The target is a glycosyltransferase family 32 protein from Bacteroides fragilis.

Target sequence: MIPKIIHYCWLSKEKQSPFIQGCIRSWRKIMPDYQIICWDVNRFDLNLSPFAKEAYEKRKWAFAADYIRLFALYNYGGVFFDFYVRGFKRFYAFLNH

Starting antibody Fv, numbered sequentially along each chain: VH: EVQLVQSGPELKKPGASVKVSCKASGYTFTYFPINWVRQAPGQGLEWMGWIKTGSGKRTYADDFKGRFVFSLDTSVSTAYLQISSLKAEDTAVYYCERDPLPPNWGQGTLVTVSS VL: DIQVTQSPSSLSASVGDRVTITCITSTDDEDKLNWYQQKPGKVPKLLISGAYTLVPGVPSRFSGSGSGTDFTLTISSLQPEDVATYYCLQLYGELRTFGQGTKVEIK

Computed backbone of the complex, before any changes:
């Protein structure tokens, strides 16, 4: 059985917008038994990947998140919800069906 | 199975130093930070700070900047807490804890500082 | 400075009573607040993560609520085995801050 964990990345130091927080709250409503793990640069050690570190330093969040997604799923299993990929709006709409 | 096993209790005199170990098993040690938490007898939990086990980067809570030093030996998957110039008020149980969820706590190490 | 104020500091209630413990934070943590239970002589045990999510194996009488800076742990029907000290933990940036704890006793 897939572990009941939702992973997502938030790599900038900016506060999450009301739209982003609304997405996360909708996950809690739809999947109330899932734990949610936010991967930020305090939780993920960038020194684990020169690729992720370089992408982060260049503010290329989607590229850094690609490594972190694999890392999170490998170590914990579960599902990864992505704010940084093209089509994230379509992905969010899919989960609401 | 993730486990954090800490070194045994310590009895020290004021002015001495102590080094508490926290040996990790069941996962890749360098992937996850180690937190240190203090609990004085009859008191609450205090977060002391953490160390990123991949880079060795340390973050200390304000009250623990000084005599408290986090370190690592990645070859044996072990984190260390060193306390120098021990004071009676350092008497406490010291826990290590793996971040993130689910948390795995060490069993705690009682350090007693008494003349 | 990050402050986490937990109340009450202690309470005494009868078996079956509804118990509420509050945690007020000085900063909005985007609901990154955990609740811990610690029985005497034992390591802390996580009850609730992300303010709301019950950890597997924790009895359903425990629940979390609140948002922003105001959070509540509720025990819907206090049982003898719930005698413990309860802590909230705020995760804000690189910092972690425990509340002062709430000692729960049976009267």
């Amino acid at each position: 059985m897939i572990p009941k964990i939702i992973h997502y990345c938030w790599l900038s130091k900016e506060k999450q917008s009301p739209f982003i927080q609304g997405c996360i709250r909708s996950w809690r409503k739809i999947m109330p038994d899932y734990q949610i793990i936010c991967w930020d640069v305090n939780r993920f050690d960038l020194n684990l990947s020169p690729f992720a570190k370089e992408a982060y330093e260049k503010r290329k969040w989607a590229f850094a998140a690609d490594y972190i997604r694999l890392f999170a799923l490998y170590n914990y299993g579960g599902v990864f919800f992505d704010f940084y990929v093209r089509g994230f709006k379509r992905f969010y709409a899919f989960l609401n069906h | 199975e993730v486990q954090l096993v800490q070194s045994g209790p310590e009895l020290k005199k004021p002015g001495a130093s102590v080094k508490v170990s926290c040996k990790a098993s069941g996962y890749t040690f360098t992937y996850f930070p180690i937190n240190w938490v203090r609990q004085a007898p009859g008191q609450g939990l205090e977060w002391m700070g953490w160390i990123k086990t991949g880079s060795g980067k340390r973050t200390y809570a304000d009250d623990f900047k000084g005599r408290f030093v986090f370190s690592l030996d990645t070859s044996v998957s072990t984190a260390y807490l060193q306390i120098s110039s021990l004071k009676a008020e350092d008497t406490a149980v010291y826990y290590c804890e793996r971040d993130p969820l689910p948390p795995n706590w060490g069993q705690g190490t009682l350090v007693t500082v008494s003349s | 400075d990050i402050q986490v104020t937990q109340s009450p500091s202690s309470l005494s209630a009868s078996v079956g009573d509804r118990v509420t413990i509050t945690c007020i934070t000085s900063t909005d943590d985007e609901d990154k607040l955990n609740w811990y239970q610690q029985k005497p002589g034992k390591v802390p045990k996580l009850l609730i993560s992300g303010a709301y999510t019950l950890v597997p194996g924790v009895p359903s009488r425990f629940s979390g609520s609140g948002s922003g800076t105001d959070f509540t742990l509720t025990i819907s029907s206090l049982q003898p085995e719930d005698v413990a000290t309860y802590y909230c933990l705020q995760l804000y940036g690189e910092l972690r801050t425990f509340g002062q704890g709430t000692k729960v006793e049976i009267k």

All structures and changes in binding here come from prediction, not measurement.

The swap light-chain T53->S, in CDR-L2, is predicted to make no real difference. Both residues hydrogen-bond to the backbone of target Y34 and rest against Q35, which suggests that the threonine methyl is dispensable. Serine adds a backbone hydrogen bond to Q35 without evident benefit, and the starting design remains the baseline.

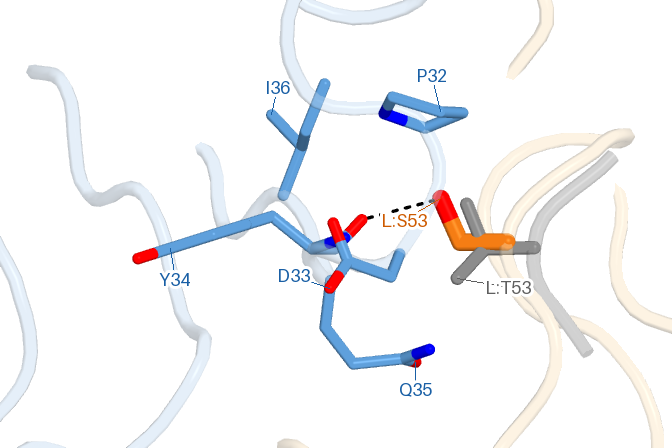
Light-chain T53->S beside target P32 through I36, with the old side chain gray, the new one orange and the target residues blue. In every panel, a dashed line is a polar contact in that particular model; the text counts only contacts that most of the models share.

Heavy-chain W50->Q, in CDR-H2, is predicted to be tolerated, with no gain. The tryptophan lies against target N42, whereas glutamine only grazes it, so this contact probably contributes little. The baseline keeps W50.

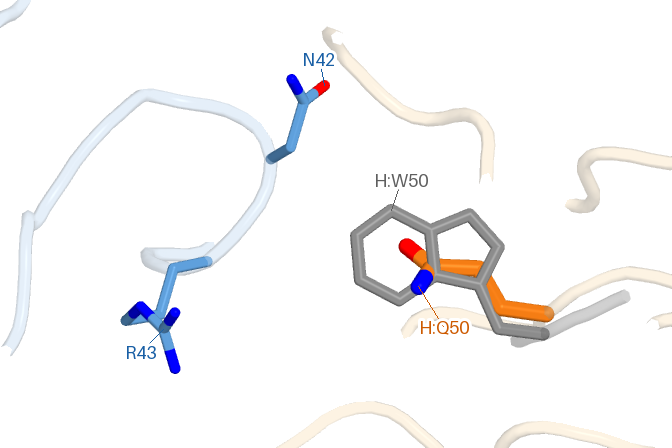
Heavy-chain W50->Q with target N42 and R43.

In CDR-H3, heavy-chain D99->E is expected neither to help nor to hurt. Either acid forms a salt bridge with target R43, whose flexible side chain can presumably accommodate the extra methylene. The swap is not kept.

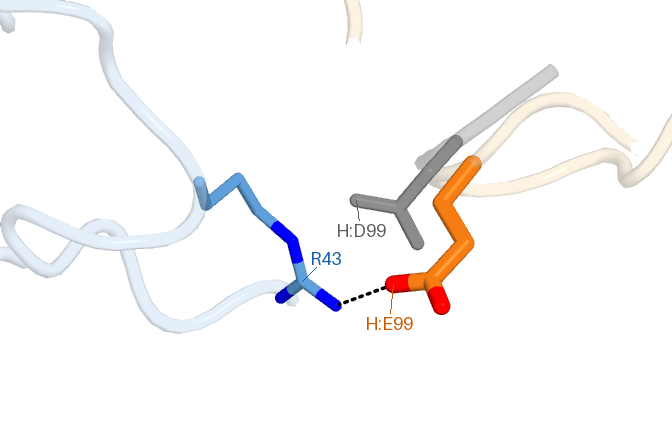
Heavy-chain D99->E with target R43.

Heavy-chain P100->W, also in CDR-H3, is predicted to be severely damaging. Proline sits against target R43 and Y76, while the tryptophan design yields no reliable bound structure. The large indole may not fit there, or the loop may need proline's rigidity. P100 stays.

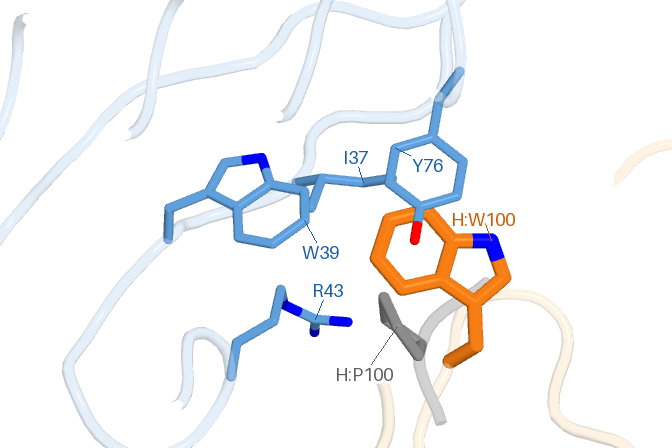
Heavy-chain P100->W with target I37, W39, R43 and Y76.

The calculation favors heavy-chain G54->I, in CDR-H2. Glycine offers only a backbone hydrogen bond to target D45. Isoleucine gives up that bond but lies against D45, N47 and L48, so the gain likely comes from covering surface that glycine cannot reach. This design becomes the baseline.

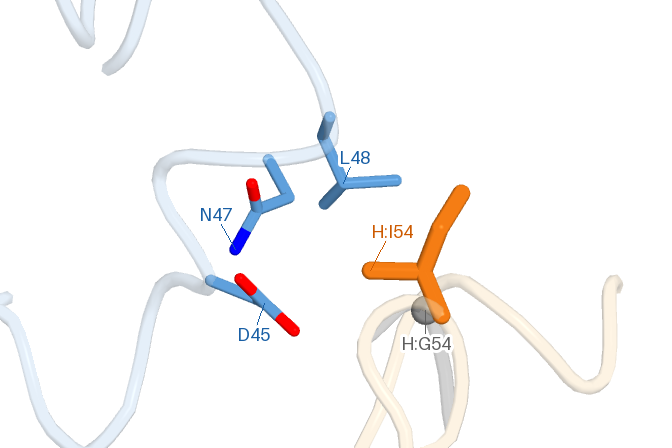
Heavy-chain G54->I with target D45, N47 and L48.

On the new baseline, light-chain T53->S again leaves predicted binding about the same. This time serine stays against target Q35 but loses the hydrogen bond to the Y34 backbone, while light-chain E30 picks up contact with target K15. These shifts may be minor or may offset each other. T53 is retained.

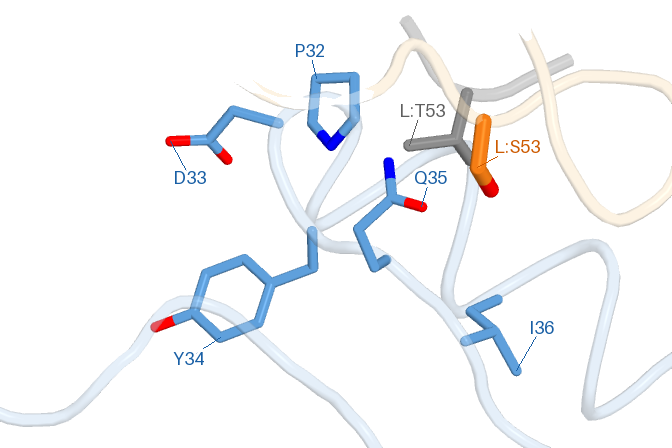
Light-chain T53->S with target P32, D33, Y34, Q35 and I36.

Heavy-chain S55->H, in CDR-H2, is expected to hurt. Serine hydrogen-bonds to target D45 through both backbone and side chain, and touches N47. Histidine contacts and hydrogen-bonds to both residues, but the backbone bond disappears. In addition, heavy-chain K52 loses its packing against target N42 and D45, and light-chain E94 loses contact with target N42. The bulkier ring seems to make its contacts at the expense of others, so S55 stays.

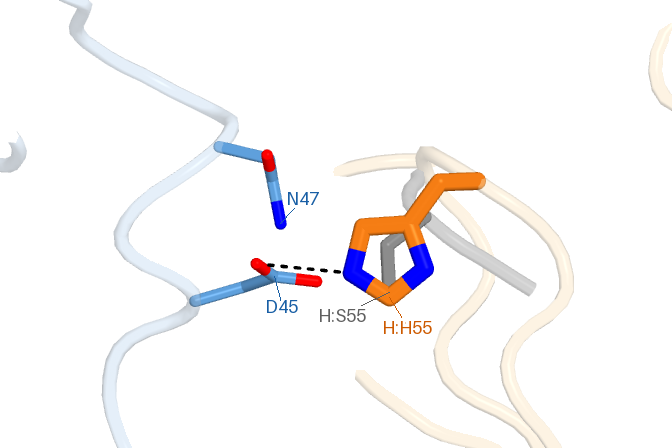
Heavy-chain S55->H with target D45 and N47.

Heavy-chain Y31->V, in CDR-H1, is strongly disfavored by the calculation. Tyrosine spans target L48, F71 and N75, a largely nonpolar patch well suited to an aromatic ring. With valine, the antibody cannot be placed on the target with confidence, plausibly because the short, branched side chain cannot cover that patch. The baseline is unchanged.

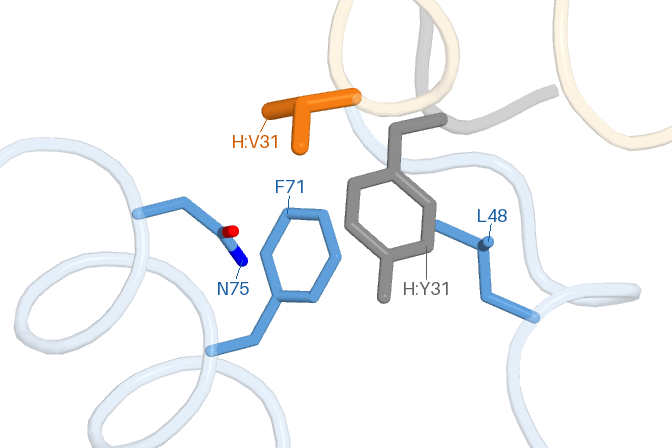
Heavy-chain Y31->V with target L48, F71 and N75.

At the base of CDR-H3, heavy-chain R98->I is predicted to be damaging. Arginine only brushes target Y76, and isoleucine makes no lasting contact. Elsewhere, heavy-chain F32 and K52 lose their packing against target N75 and N42, respectively, although light-chain K32 gains a salt bridge to target D40. The arginine may act indirectly by positioning nearby loops, and it is kept.

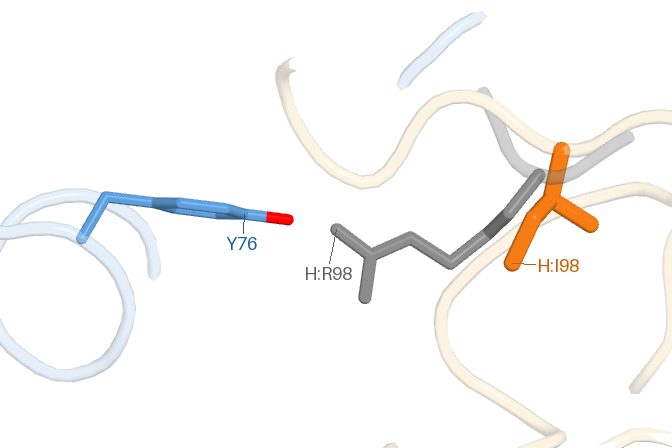
Heavy-chain R98->I with target Y76.

The calculation is indifferent to heavy-chain K52->H, in CDR-H2. Both side chains lie against target N42 and D45, and the hydrogen bond to the target backbone moves from V41 to N42. Nearby, heavy-chain I54 exchanges its packing against target D45 for a backbone hydrogen bond. The trade looks even, and the baseline keeps K52.

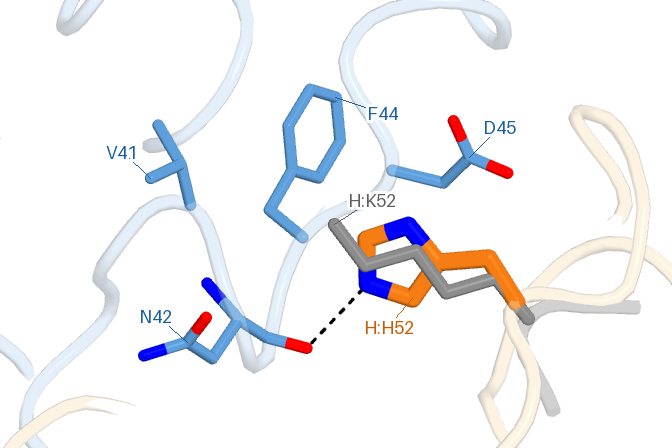
Heavy-chain K52->H with target V41, N42, F44 and D45.

Heavy-chain L101->R, in CDR-H3, is expected to hurt badly. Leucine makes a hydrophobic contact with target I37, and no trustworthy complex emerges with arginine in its place. A likely reason is the cost of burying a long, charged side chain against a nonpolar one. The swap is dropped.

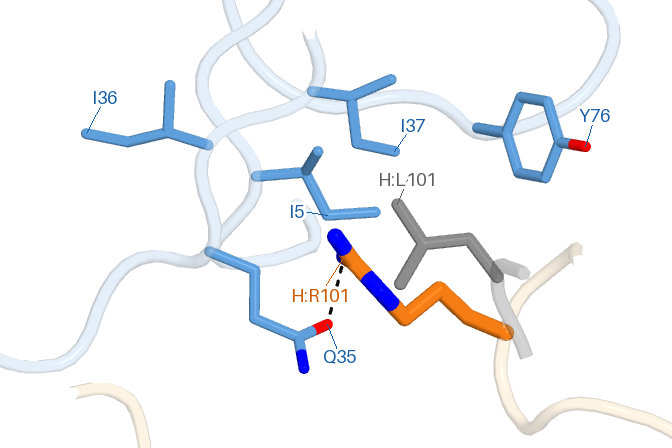
Heavy-chain L101->R with target I5, Q35, I36, I37 and Y76.

Back in CDR-H2, heavy-chain I54->K is predicted to be advantageous. Lysine keeps isoleucine's contacts with target D45, N47 and L48 and recovers the backbone hydrogen bond to D45 that glycine made. Its unbranched chain may allow both at once. The positive charge could also suit the acidic D45, though no salt bridge is seen. K54 enters the baseline.

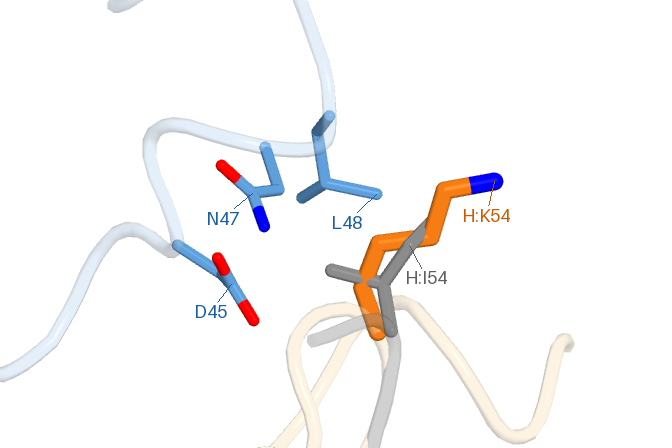
Heavy-chain I54->K with target D45, N47 and L48.

The calculation disfavors heavy-chain Y31->L. Leucine still reaches target L48 and F71 from CDR-H1, but loses tyrosine's contact with N75. The penalty is milder than with valine, which suggests that this position rewards coverage of the whole patch and that hydrophobicity alone is not enough. Y31 stays.

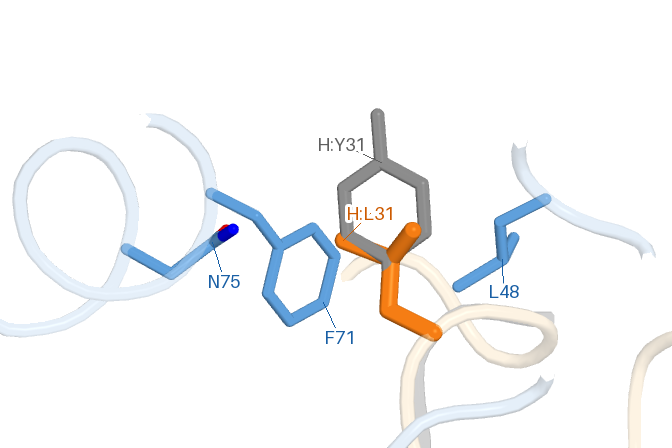
Heavy-chain Y31->L with target L48, F71 and N75.

Heavy-chain D99->Y, in CDR-H3, is expected to hurt. In this baseline the aspartate makes only glancing contact with target R43, whereas tyrosine lies against it and hydrogen-bonds to it, so the contacts do not explain the result. Since glutamate is tolerated in an earlier design, a negative charge near R43 may matter, or the ring may be too bulky. D99 is retained.

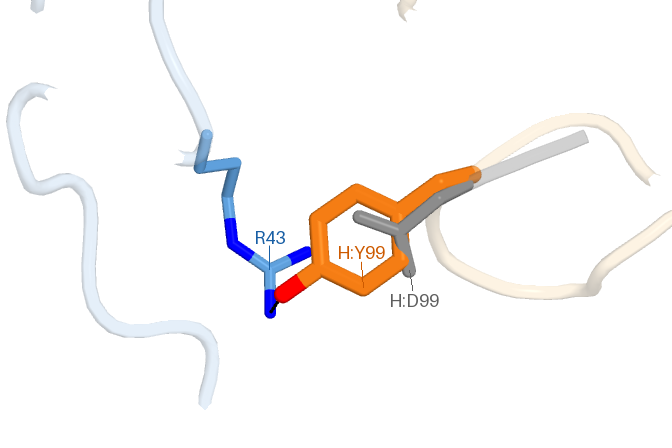
Heavy-chain D99->Y with target R43.

Heavy-chain K52->R, in CDR-H2, is expected to help. Arginine keeps the contact with target D45 but gives up lysine's contact with N42 and its hydrogen bond to the V41 backbone. Light-chain G93 also loses its backbone hydrogen bond to target N42, while heavy-chain P33 and W50 now settle against target R43. Closer packing around R43 may outweigh the losses, though the contacts alone do not establish that. The swap is carried forward.

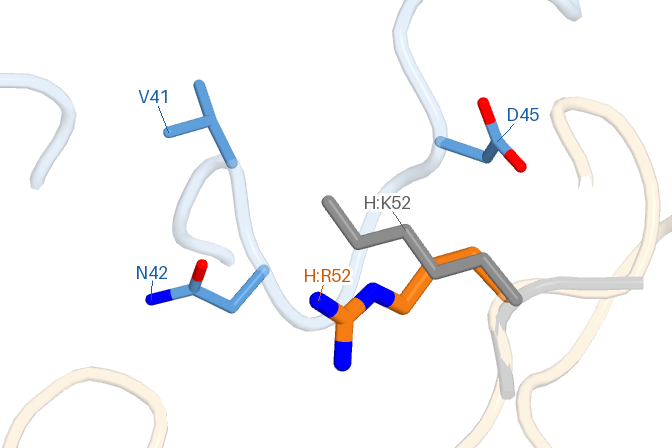
Heavy-chain K52->R with target V41, N42 and D45.

The best design overall carries heavy-chain K52->R/G54->K, and the calculation favors it over the start by a wide margin, with a confidently modelled interface.

Final sequence: VH: EVQLVQSGPELKKPGASVKVSCKASGYTFTYFPINWVRQAPGQGLEWMGWIRTKSGKRTYADDFKGRFVFSLDTSVSTAYLQISSLKAEDTAVYYCERDPLPPNWGQGTLVTVSS VL: DIQVTQSPSSLSASVGDRVTITCITSTDDEDKLNWYQQKPGKVPKLLISGAYTLVPGVPSRFSGSGSGTDFTLTISSLQPEDVATYYCLQLYGELRTFGQGTKVEIK

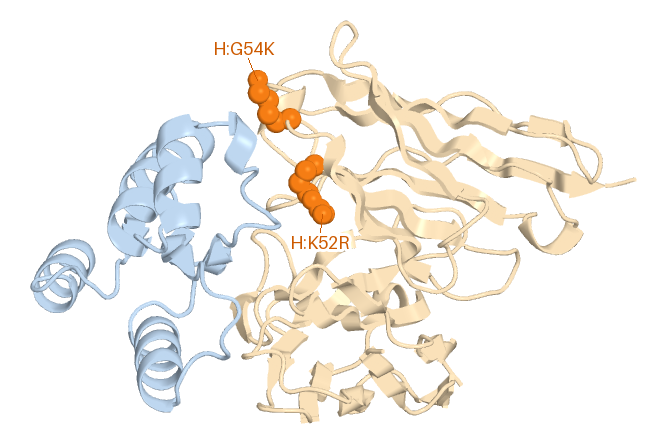
The whole final complex, with the target pale blue, the antibody pale orange and the side chains of heavy-chain K52->R/G54->K as orange spheres.

Against this target, the predictions favor an aromatic and nonpolar core. Heavy-chain Y31 covers target L48, F71 and N75, with heavy-chain F32 alongside. The compact heavy-chain P100 fits against target I37, W39, R43 and Y76, and the hydrophobic heavy-chain L101 meets target Q35 and I37. The gains come around target D45, where the preferred heavy-chain residues are arginine at 52, a long, flexible lysine at 54 and a small serine at 55, the latter two making backbone hydrogen bonds to D45. The calculation also favors keeping an acid at heavy-chain 99, facing target R43, and arginine at heavy-chain 98, which hydrogen-bonds to target Y76 in the final model.

Light-chain D28 and D31 form salt bridges with target K15 and R28, respectively, though no swap tests their worth. Light-chain 53 tolerates serine, and heavy-chain 50 tolerates glutamine, at least in the starting design.

On the heavy chain, the predictions argue most strongly against valine at 31, a bulky tryptophan at 100 and a charged arginine at 101. They also disfavor leucine at 31, isoleucine at 98, and the rings tried at 55 and 99, even though those rings add contacts of their own.